Fitting an antibody to a Myb-like domain

How does an antibody grip a small, highly charged helical surface? Charged and polar groups are comfortable in water, and a binder that covers them has to repay the water they lose. Our example is the Myb-like domain of Myb/SANT-like DNA-binding domain-containing protein 4 from Xenopus tropicalis.

Target sequence: LKRKRKSNFSVQETQTLLKEIKKRRDIIFSKQLNTTINEMKRKAWEEIAECVNALGEGEQRTGTEVKRRYLDWR

Starting antibody Fv: VH: QVQLVQSGAEVKKPGSSVKVSCKASGGSFSIAAIHWVRQAPGQGLEWIGRILVHVDLTNYNQKFKGRATITADKSTSTAYMELSSLRSEDTAVYYCARMSYYGRSFIAYWGQGTLVTVSS VL: QIQLTQSPSSLSASVGDRVTITCSASSSVKNFYWYQQKPGKAPKAWIYYASNLQSGVPSRFSGSGSGTDYTLTISSLQPEDFATYYCQQDHQGLVTFGGGTKVEIK

The predicted pose of the binder on its target:
Amino acid sequence: LKRKRKSNFSVQETQTLLKEIKKRRDIIFSKQLNTTINEMKRKAWEEIAECVNALGEGEQRTGTEVKRRYLDWR
Amino acid sequence: QVQLVQSGAEVKKPGSSVKVSCKASGGSFSIAAIHWVRQAPGQGLEWIGRILVHVDLTNYNQKFKGRATITADKSTSTAYMELSSLRSEDTAVYYCARMSYYGRSFIAYWGQGTLVTVSS
Amino acid sequence: QIQLTQSPSSLSASVGDRVTITCSASSSVKNFYWYQQKPGKAPKAWIYYASNLQSGVPSRFSGSGSGTDYTLTISSLQPEDFATYYCQQDHQGLVTFGGGTKVEIK
Repeated sequence: LKRKRKSNFSVQETQTLLKEIKKRRDIIFSKQLNTTINEMKRKAWEEIAECVNALGEGEQRTGTEVKRRYLDWR
Repeated sequence: QVQLVQSGAEVKKPGSSVKVSCKASGGSFSIAAIHWVRQAPGQGLEWIGRILVHVDLTNYNQKFKGRATITADKSTSTAYMELSSLRSEDTAVYYCARMSYYGRSFIAYWGQGTLVTVSS
Repeated sequence: QIQLTQSPSSLSASVGDRVTITCSASSSVKNFYWYQQKPGKAPKAWIYYASNLQSGVPSRFSGSGSGTDYTLTISSLQPEDFATYYCQQDHQGLVTFGGGTKVEIK
């Protein structure tokens, strides 16, 4: 194989990402804008990243990286 | 603070089964990755398998497929490892470990170990 | 299945010595870890992702490597460093440990 770089999400990683977002939808999609809700959202994305990373399918990713991937698809 | 507390030592006869428990506190159990690792006297660490609680996905060391069963109970925050058809070489300390993968960081929390002795 | 060959299996060293432990994987790995274990106790996470020291690990410890070849180095051995060190990798949900290196007092 030609080069090493951060790969796209696998099918299993993508399915896990979407499933874990759905479990936390009340936090992730909250319309409230305050410091407490923002911290809860940050922690939720870190938990989602942990779930994806534990699969062992690809590169280890941060909460910010999994959030950006989701937003890019939307 | 994540803590893992395992069930007590067991003495078993060859051919029987053992089920070791691992109760987790602190942190979210629903997203936990729980691994089981054993260590025979004077020997190294040997991975048995793991469970990803959030998707109920198990992976096993091929050596233990057919004999090891790893499960989790979210309602009690407890993981279990059952090993069947025991033989003397299964005598070991059995550890559970929560391995947490935080992107560019990693934390492993270990239980205290459970001695399982298999003798006639 | 990826195998980890750890070398040496044991070594004797004096306080102040530089100690190097190697771990070779049968194929390229991405996530690589080191653990310290003292007799009668559970292993402790020591180094993660090849080179990052776990919180509380003294700076005399370092890790390096990529692909198949990894090294743990103790620049100046201290009395509390006498222990067994294990390497570990994970790949597609499967975990392998090296055979361990026992560091003993000379």

Every structure and binding outcome here is predicted by a model rather than measured. Binder residues are marked HC or LC, for heavy or light chain, and numbered sequentially along each chain. Each round modifies the template, the best design so far, and is compared with it.

Round 1 pairs HC L52M with HC R98K. The leucine rests on target A54 and L55, and the arginine grazes target E50. Which way does affinity shift?

Result: Downward, most likely, so the template stays. The variant has no reliable pose. Conservative substitutions still alter shape and reach, and either could be responsible.

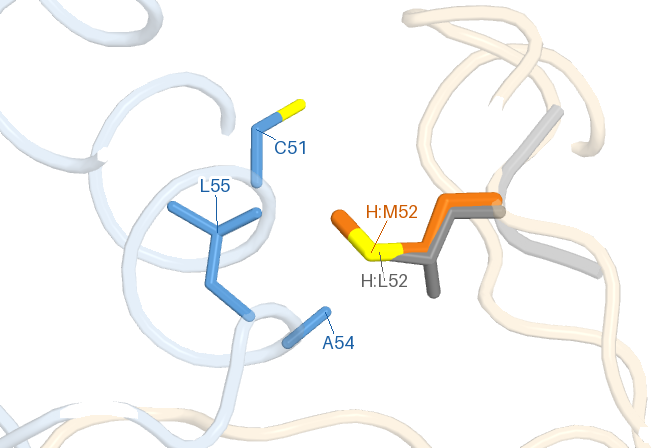
HC L52M beside target C51, A54 and L55, with the old side chain gray, the new one orange and target residues blue. Only one of the repeated predictions is pictured each time, with dashes for its possible hydrogen bonds; the text goes by what most predictions agree on, which may be fewer bonds.

Round 2 combines HC I31R and LC G93N. The isoleucine lies against target E47 and C51, while the glycine brushes target L55 and G56. Is affinity gained or lost?

Result: Likely lost, and neither is kept. The model cannot place this variant with confidence. Nearby acidic residues apparently do not guarantee a welcome for arginine, although the asparagine may be at fault.

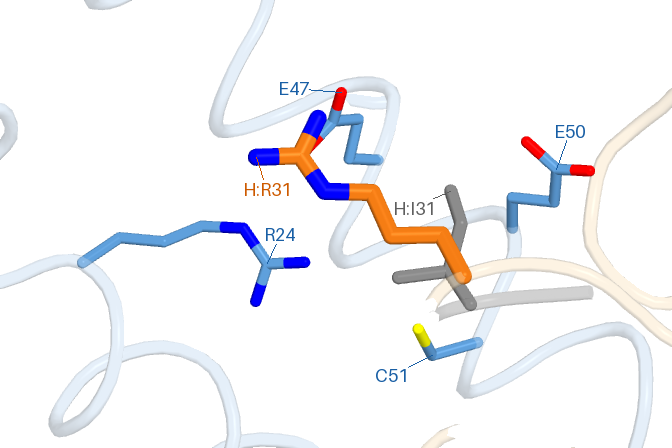
HC I31R, overlaid on the template's pose, near target R24, E47, E50 and C51.

Round 3 makes HC R50S, replacing an arginine that hydrogen-bonds to the backbone of target A54. Can you tell whether binding gets worse or better?

Result: Worse, the model predicts, so arginine stays. No dependable complex emerges, and serine is probably too short to reach that backbone.

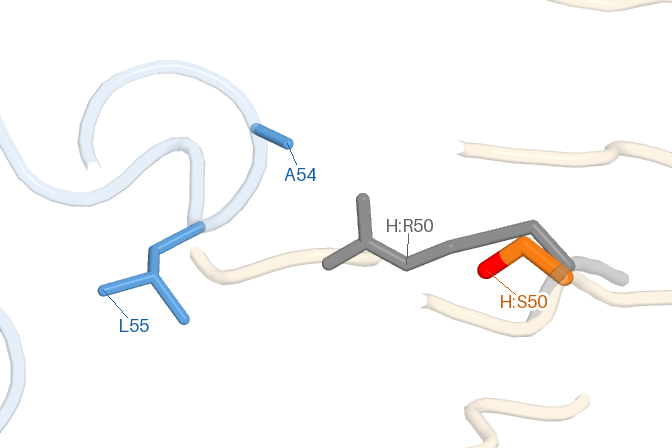
HC R50S with target A54 and L55.

Round 4 makes LC Q92K. The glutamine's backbone hydrogen-bonds to the backbone of target G56. Does this substitution reduce affinity?

Result: No, predicted affinity increases, and the lysine joins the template. The backbone bond persists, so the contacts do not explain the gain. A positive charge may suit the neighbouring target E57.

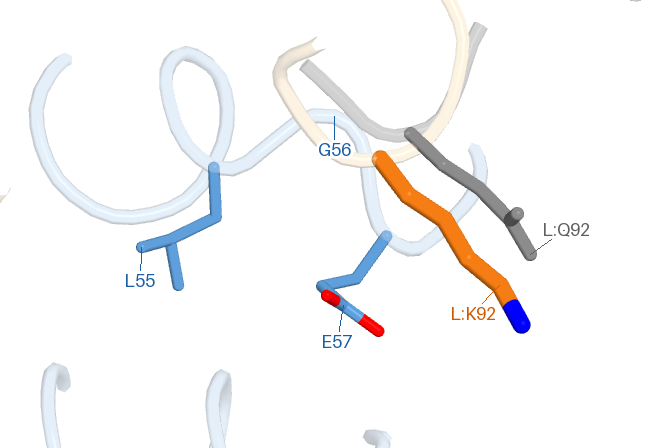
LC Q92K with target L55, G56 and E57.

Round 5 tries HC G103Y, where glycine lightly touches target N53, Q60, R61 and T62. In which direction do you expect affinity to move?

Result: Sharply downward in the prediction, and the template stands. With no trustworthy pose, we can only infer that the ring crowds this target loop.

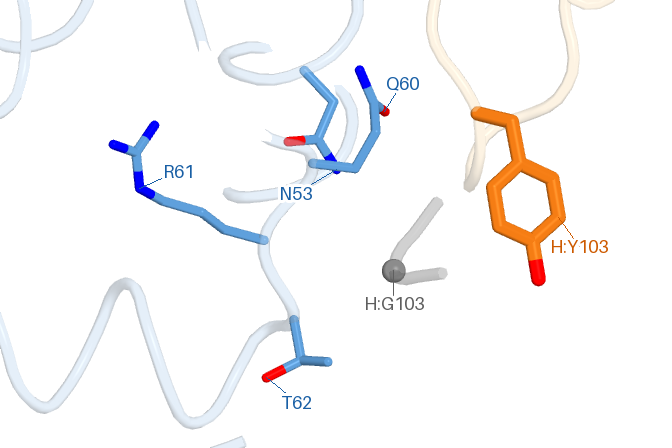
HC G103Y, overlaid on the template's pose, near target N53, Q60, R61 and T62.

Round 6 joins HC Y101V and HC R104T. The tyrosine contacts target N53 and A54, its backbone hydrogen-bonding to the former, and the arginine forms a salt bridge with target E65. Would you expect a gain or a loss?

Result: A large predicted loss of affinity, so both are dropped. The binding geometry becomes uncertain. Losing aromatic packing, the charge pair or both could account for it.

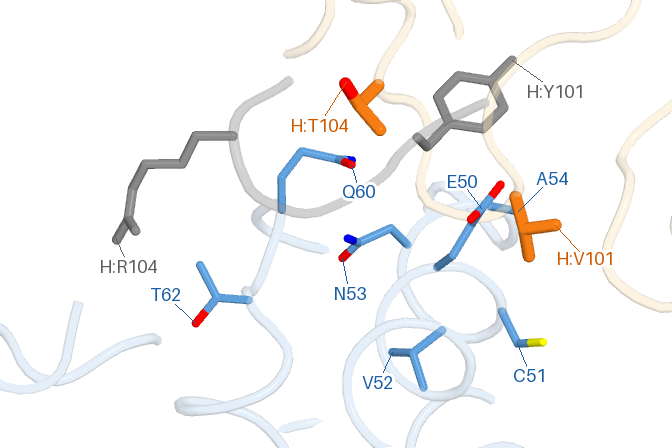
HC Y101V and R104T, overlaid on the template's pose, near target N53, A54, Q60 and T62.

Round 7 brings HC H54N and HC S100I. The histidine sits against target E20 and C51, with a backbone hydrogen bond to target K23. The serine hydrogen-bonds to target E50. Is binding worse or better?

Result: Better, most likely, and both enter the template. Asparagine keeps the packing and trades the bond to target K23 for one to E20, while isoleucine leans on target E50. Elsewhere, HC R104 meets target T62, and LC Y49 loses a hydrogen bond to target Q60. The new bond may help, as may covering glutamate's hydrocarbon stem, but we cannot separate the two.

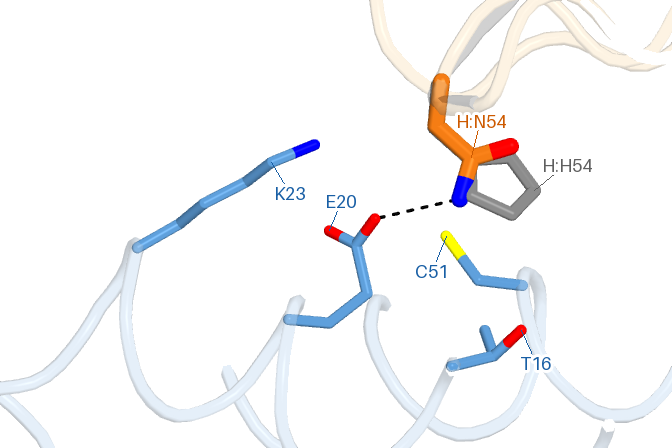
HC H54N with target T16, E20, K23 and C51.

Round 8 makes LC G93D at the glycine skimming target L55 and G56. Does it weaken binding?

Result: Yes, predicted affinity falls steeply, and glycine remains. No convincing pose is found. Both substitutions tried here add a side chain, suggesting tight space or a backbone shape that needs glycine.

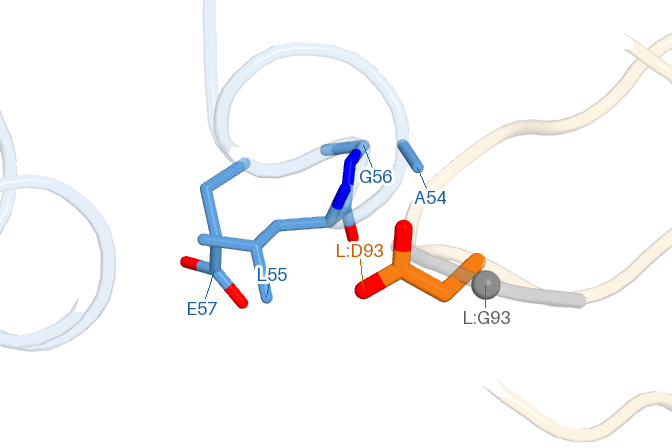
LC G93D, overlaid on the template's pose, near target A54, L55, G56 and E57.

Round 9 pairs HC R50L with HC R104Y. The first arginine bonds to the target A54 backbone, and the second touches target T62 and pairs with E65. Where does affinity go?

Result: Far downward, by prediction, so both arginines stay. The model settles on no clear arrangement. Two positive charges disappear together, probably taking their polar contacts with them.

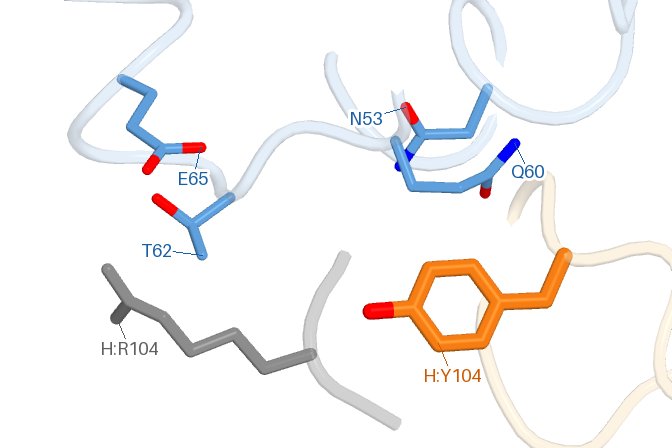
HC R104Y, overlaid on the template's pose, near target N53, Q60, T62 and E65.

Round 10 combines HC I31F and HC A33K. The isoleucine contacts target E47 and C51, and the alanine just reaches target A54. Does the variant stand to gain or lose affinity?

Result: It likely loses a great deal and is set aside. Its placement is unreliable, but both side chains grow, so crowding is plausible.

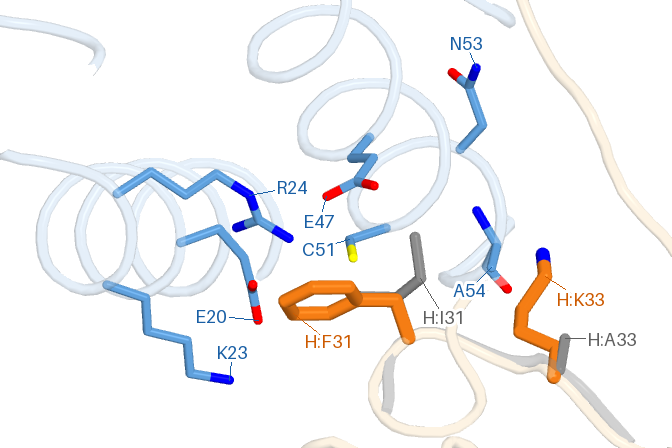
HC I31F and A33K, overlaid on the template's pose, near target E20, E47, C51 and A54.

Round 11 replaces the same isoleucine and alanine through HC I31M and HC A33Q. With flexible, uncharged side chains, does binding get worse or better?

Result: Much worse, most likely, and the template is unchanged. Again the pose is unresolved. Both pairs remove a branched residue and enlarge a small one, and either change might spoil the fit.

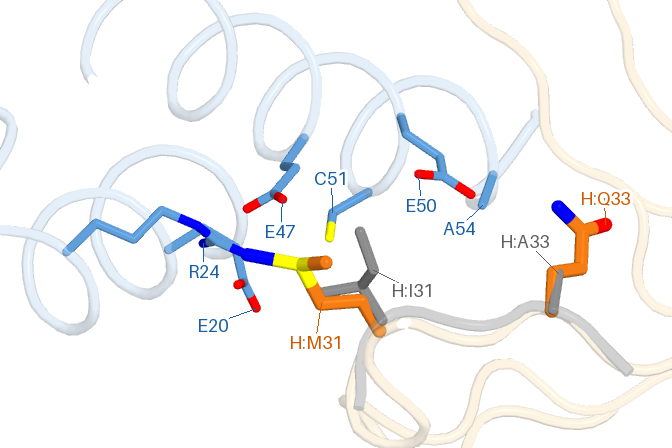
HC I31M and A33Q with target E47, E50, C51 and A54.

Round 12 makes HC R50F alone, at the arginine bonded to the target A54 backbone. Does it lower affinity?

Result: Yes, modelled affinity drops greatly, with no credible pose, and arginine is retained. Serine, leucine and phenylalanine differ in size, yet all lack its long reach to a hydrogen-bond donor, which is probably what matters.

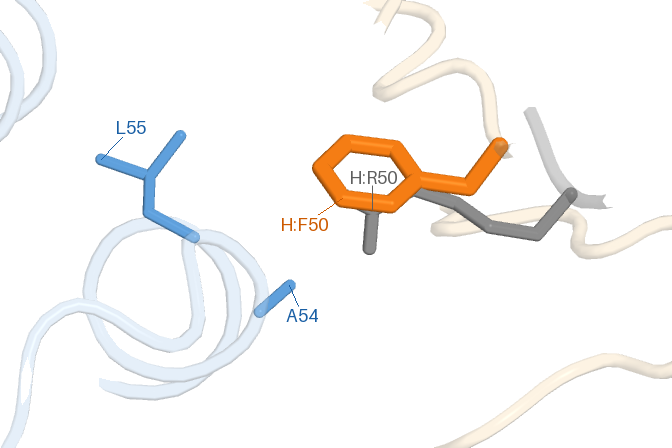
HC R50F with target A54 and L55.

Round 13 introduces HC V55I and HC G103P. The valine grazes target K19, and the glycine has only faint contact with target N53, Q60, R61 and T62. Which direction do you predict?

Result: Upward; affinity likely rises, and both are carried forward. Proline nestles against target Q60, R61 and T62, while isoleucine only brushes target T16 and L55. HC Y102 gains a hydrogen bond to the target E46 backbone and packing against E50, though HC R104 leaves target T62. Proline may stiffen the binder loop and fill a space too small for tyrosine, but its contribution is not isolated.

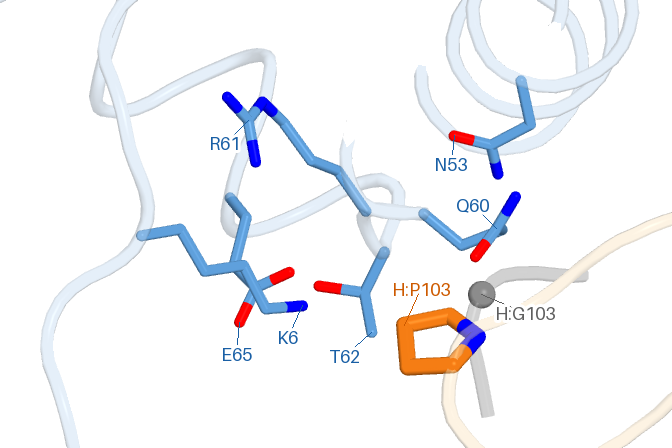
HC G103P with target N53, Q60, R61 and T62.

Round 14 couples HC Y101F with LC N31T. The tyrosine rests on target A54 and bonds through its backbone to target N53. The asparagine skims target Q60. Is a gain or a loss more likely?

Result: A predicted loss of affinity, so neither is adopted. Both new residues preserve those contacts, and phenylalanine adds packing against target N53. However, HC Y102 loses its hold on target E46 and E50, suggesting that the cost falls on a neighbour.

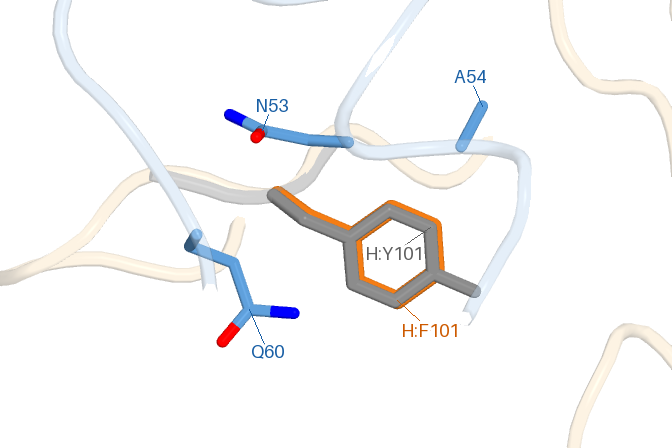
HC Y101F with target N53, A54 and Q60.

Round 15 makes HC I100S and HC Y102R. Both existing residues press against target E50, and the tyrosine also bonds to the target E46 backbone. Can you say whether binding improves or worsens?

Result: It most likely worsens, and the template holds. Serine hydrogen-bonds to target E50, arginine forms a salt bridge with it, and LC Y49 regains its bond to target Q60. Yet the tyrosine's bond is gone, and HC positions 31, 100 and 102 all stop packing against target E50. The new polar contacts, which compete with water, apparently cannot repay that.

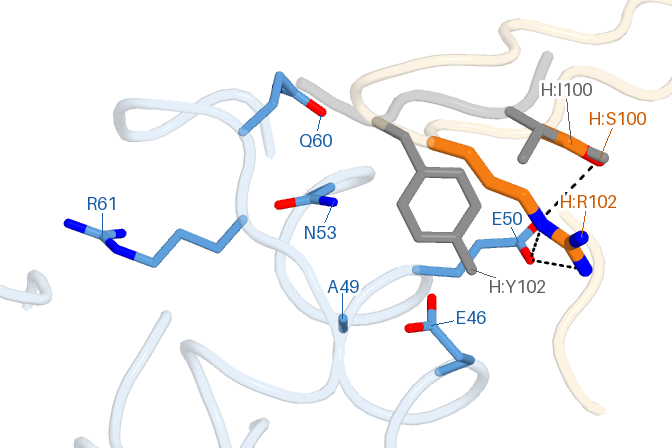
HC Y102R and I100S with target E46, A49, E50 and N53.

Round 16 pairs HC I100N with HC P103W. The isoleucine covers target E50, and the proline fits against target Q60, R61 and T62. Does this pair reduce affinity?

Result: Yes, expected affinity falls a long way, and both are discarded. The complex cannot be modelled confidently. Tryptophan may crowd the loop, as inferred for tyrosine, and asparagine may give up useful packing.

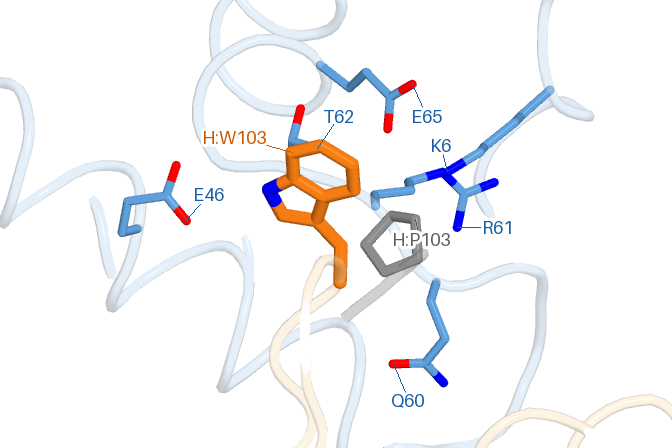
HC P103W with target Q60, R61, T62 and E65.

The best design overall comes from round 13. It carries LC Q92K and HC H54N, V55I, S100I and G103P. Its modelled interface is confident, and it is predicted to bind far better than the start.

Final sequence: VH: QVQLVQSGAEVKKPGSSVKVSCKASGGSFSIAAIHWVRQAPGQGLEWIGRILVNIDLTNYNQKFKGRATITADKSTSTAYMELSSLRSEDTAVYYCARMIYYPRSFIAYWGQGTLVTVSS VL: QIQLTQSPSSLSASVGDRVTITCSASSSVKNFYWYQQKPGKAPKAWIYYASNLQSGVPSRFSGSGSGTDYTLTISSLQPEDFATYYCQQDHKGLVTFGGGTKVEIK

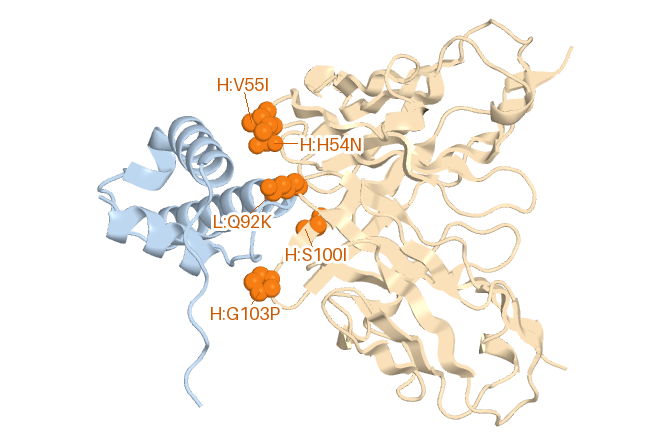
The final complex, with the target pale blue, the binder pale orange and side chains that differ from the start as orange spheres.

So what does this target want? The predictions favor packing around target E50 from HC I31, I100 and Y102, with HC R98 supplying the countercharge. Around target N53, A54 and L55, they favor the long donor HC R50, the aliphatic HC L52 and tyrosine at HC 101. The preferred design also offers target E20 a small polar partner in HC N54, meets target Q60 to T62 with compact HC P103, and has lysine at LC 92, whose backbone bonds to target G56.

The predictions argue against large rings at HC 103, replacing LC G93 or HC R50, and trading the packing around target E50 for polar contacts. On the weaker evidence of paired substitutions, they also favor keeping HC A33 small and HC R104 positively charged.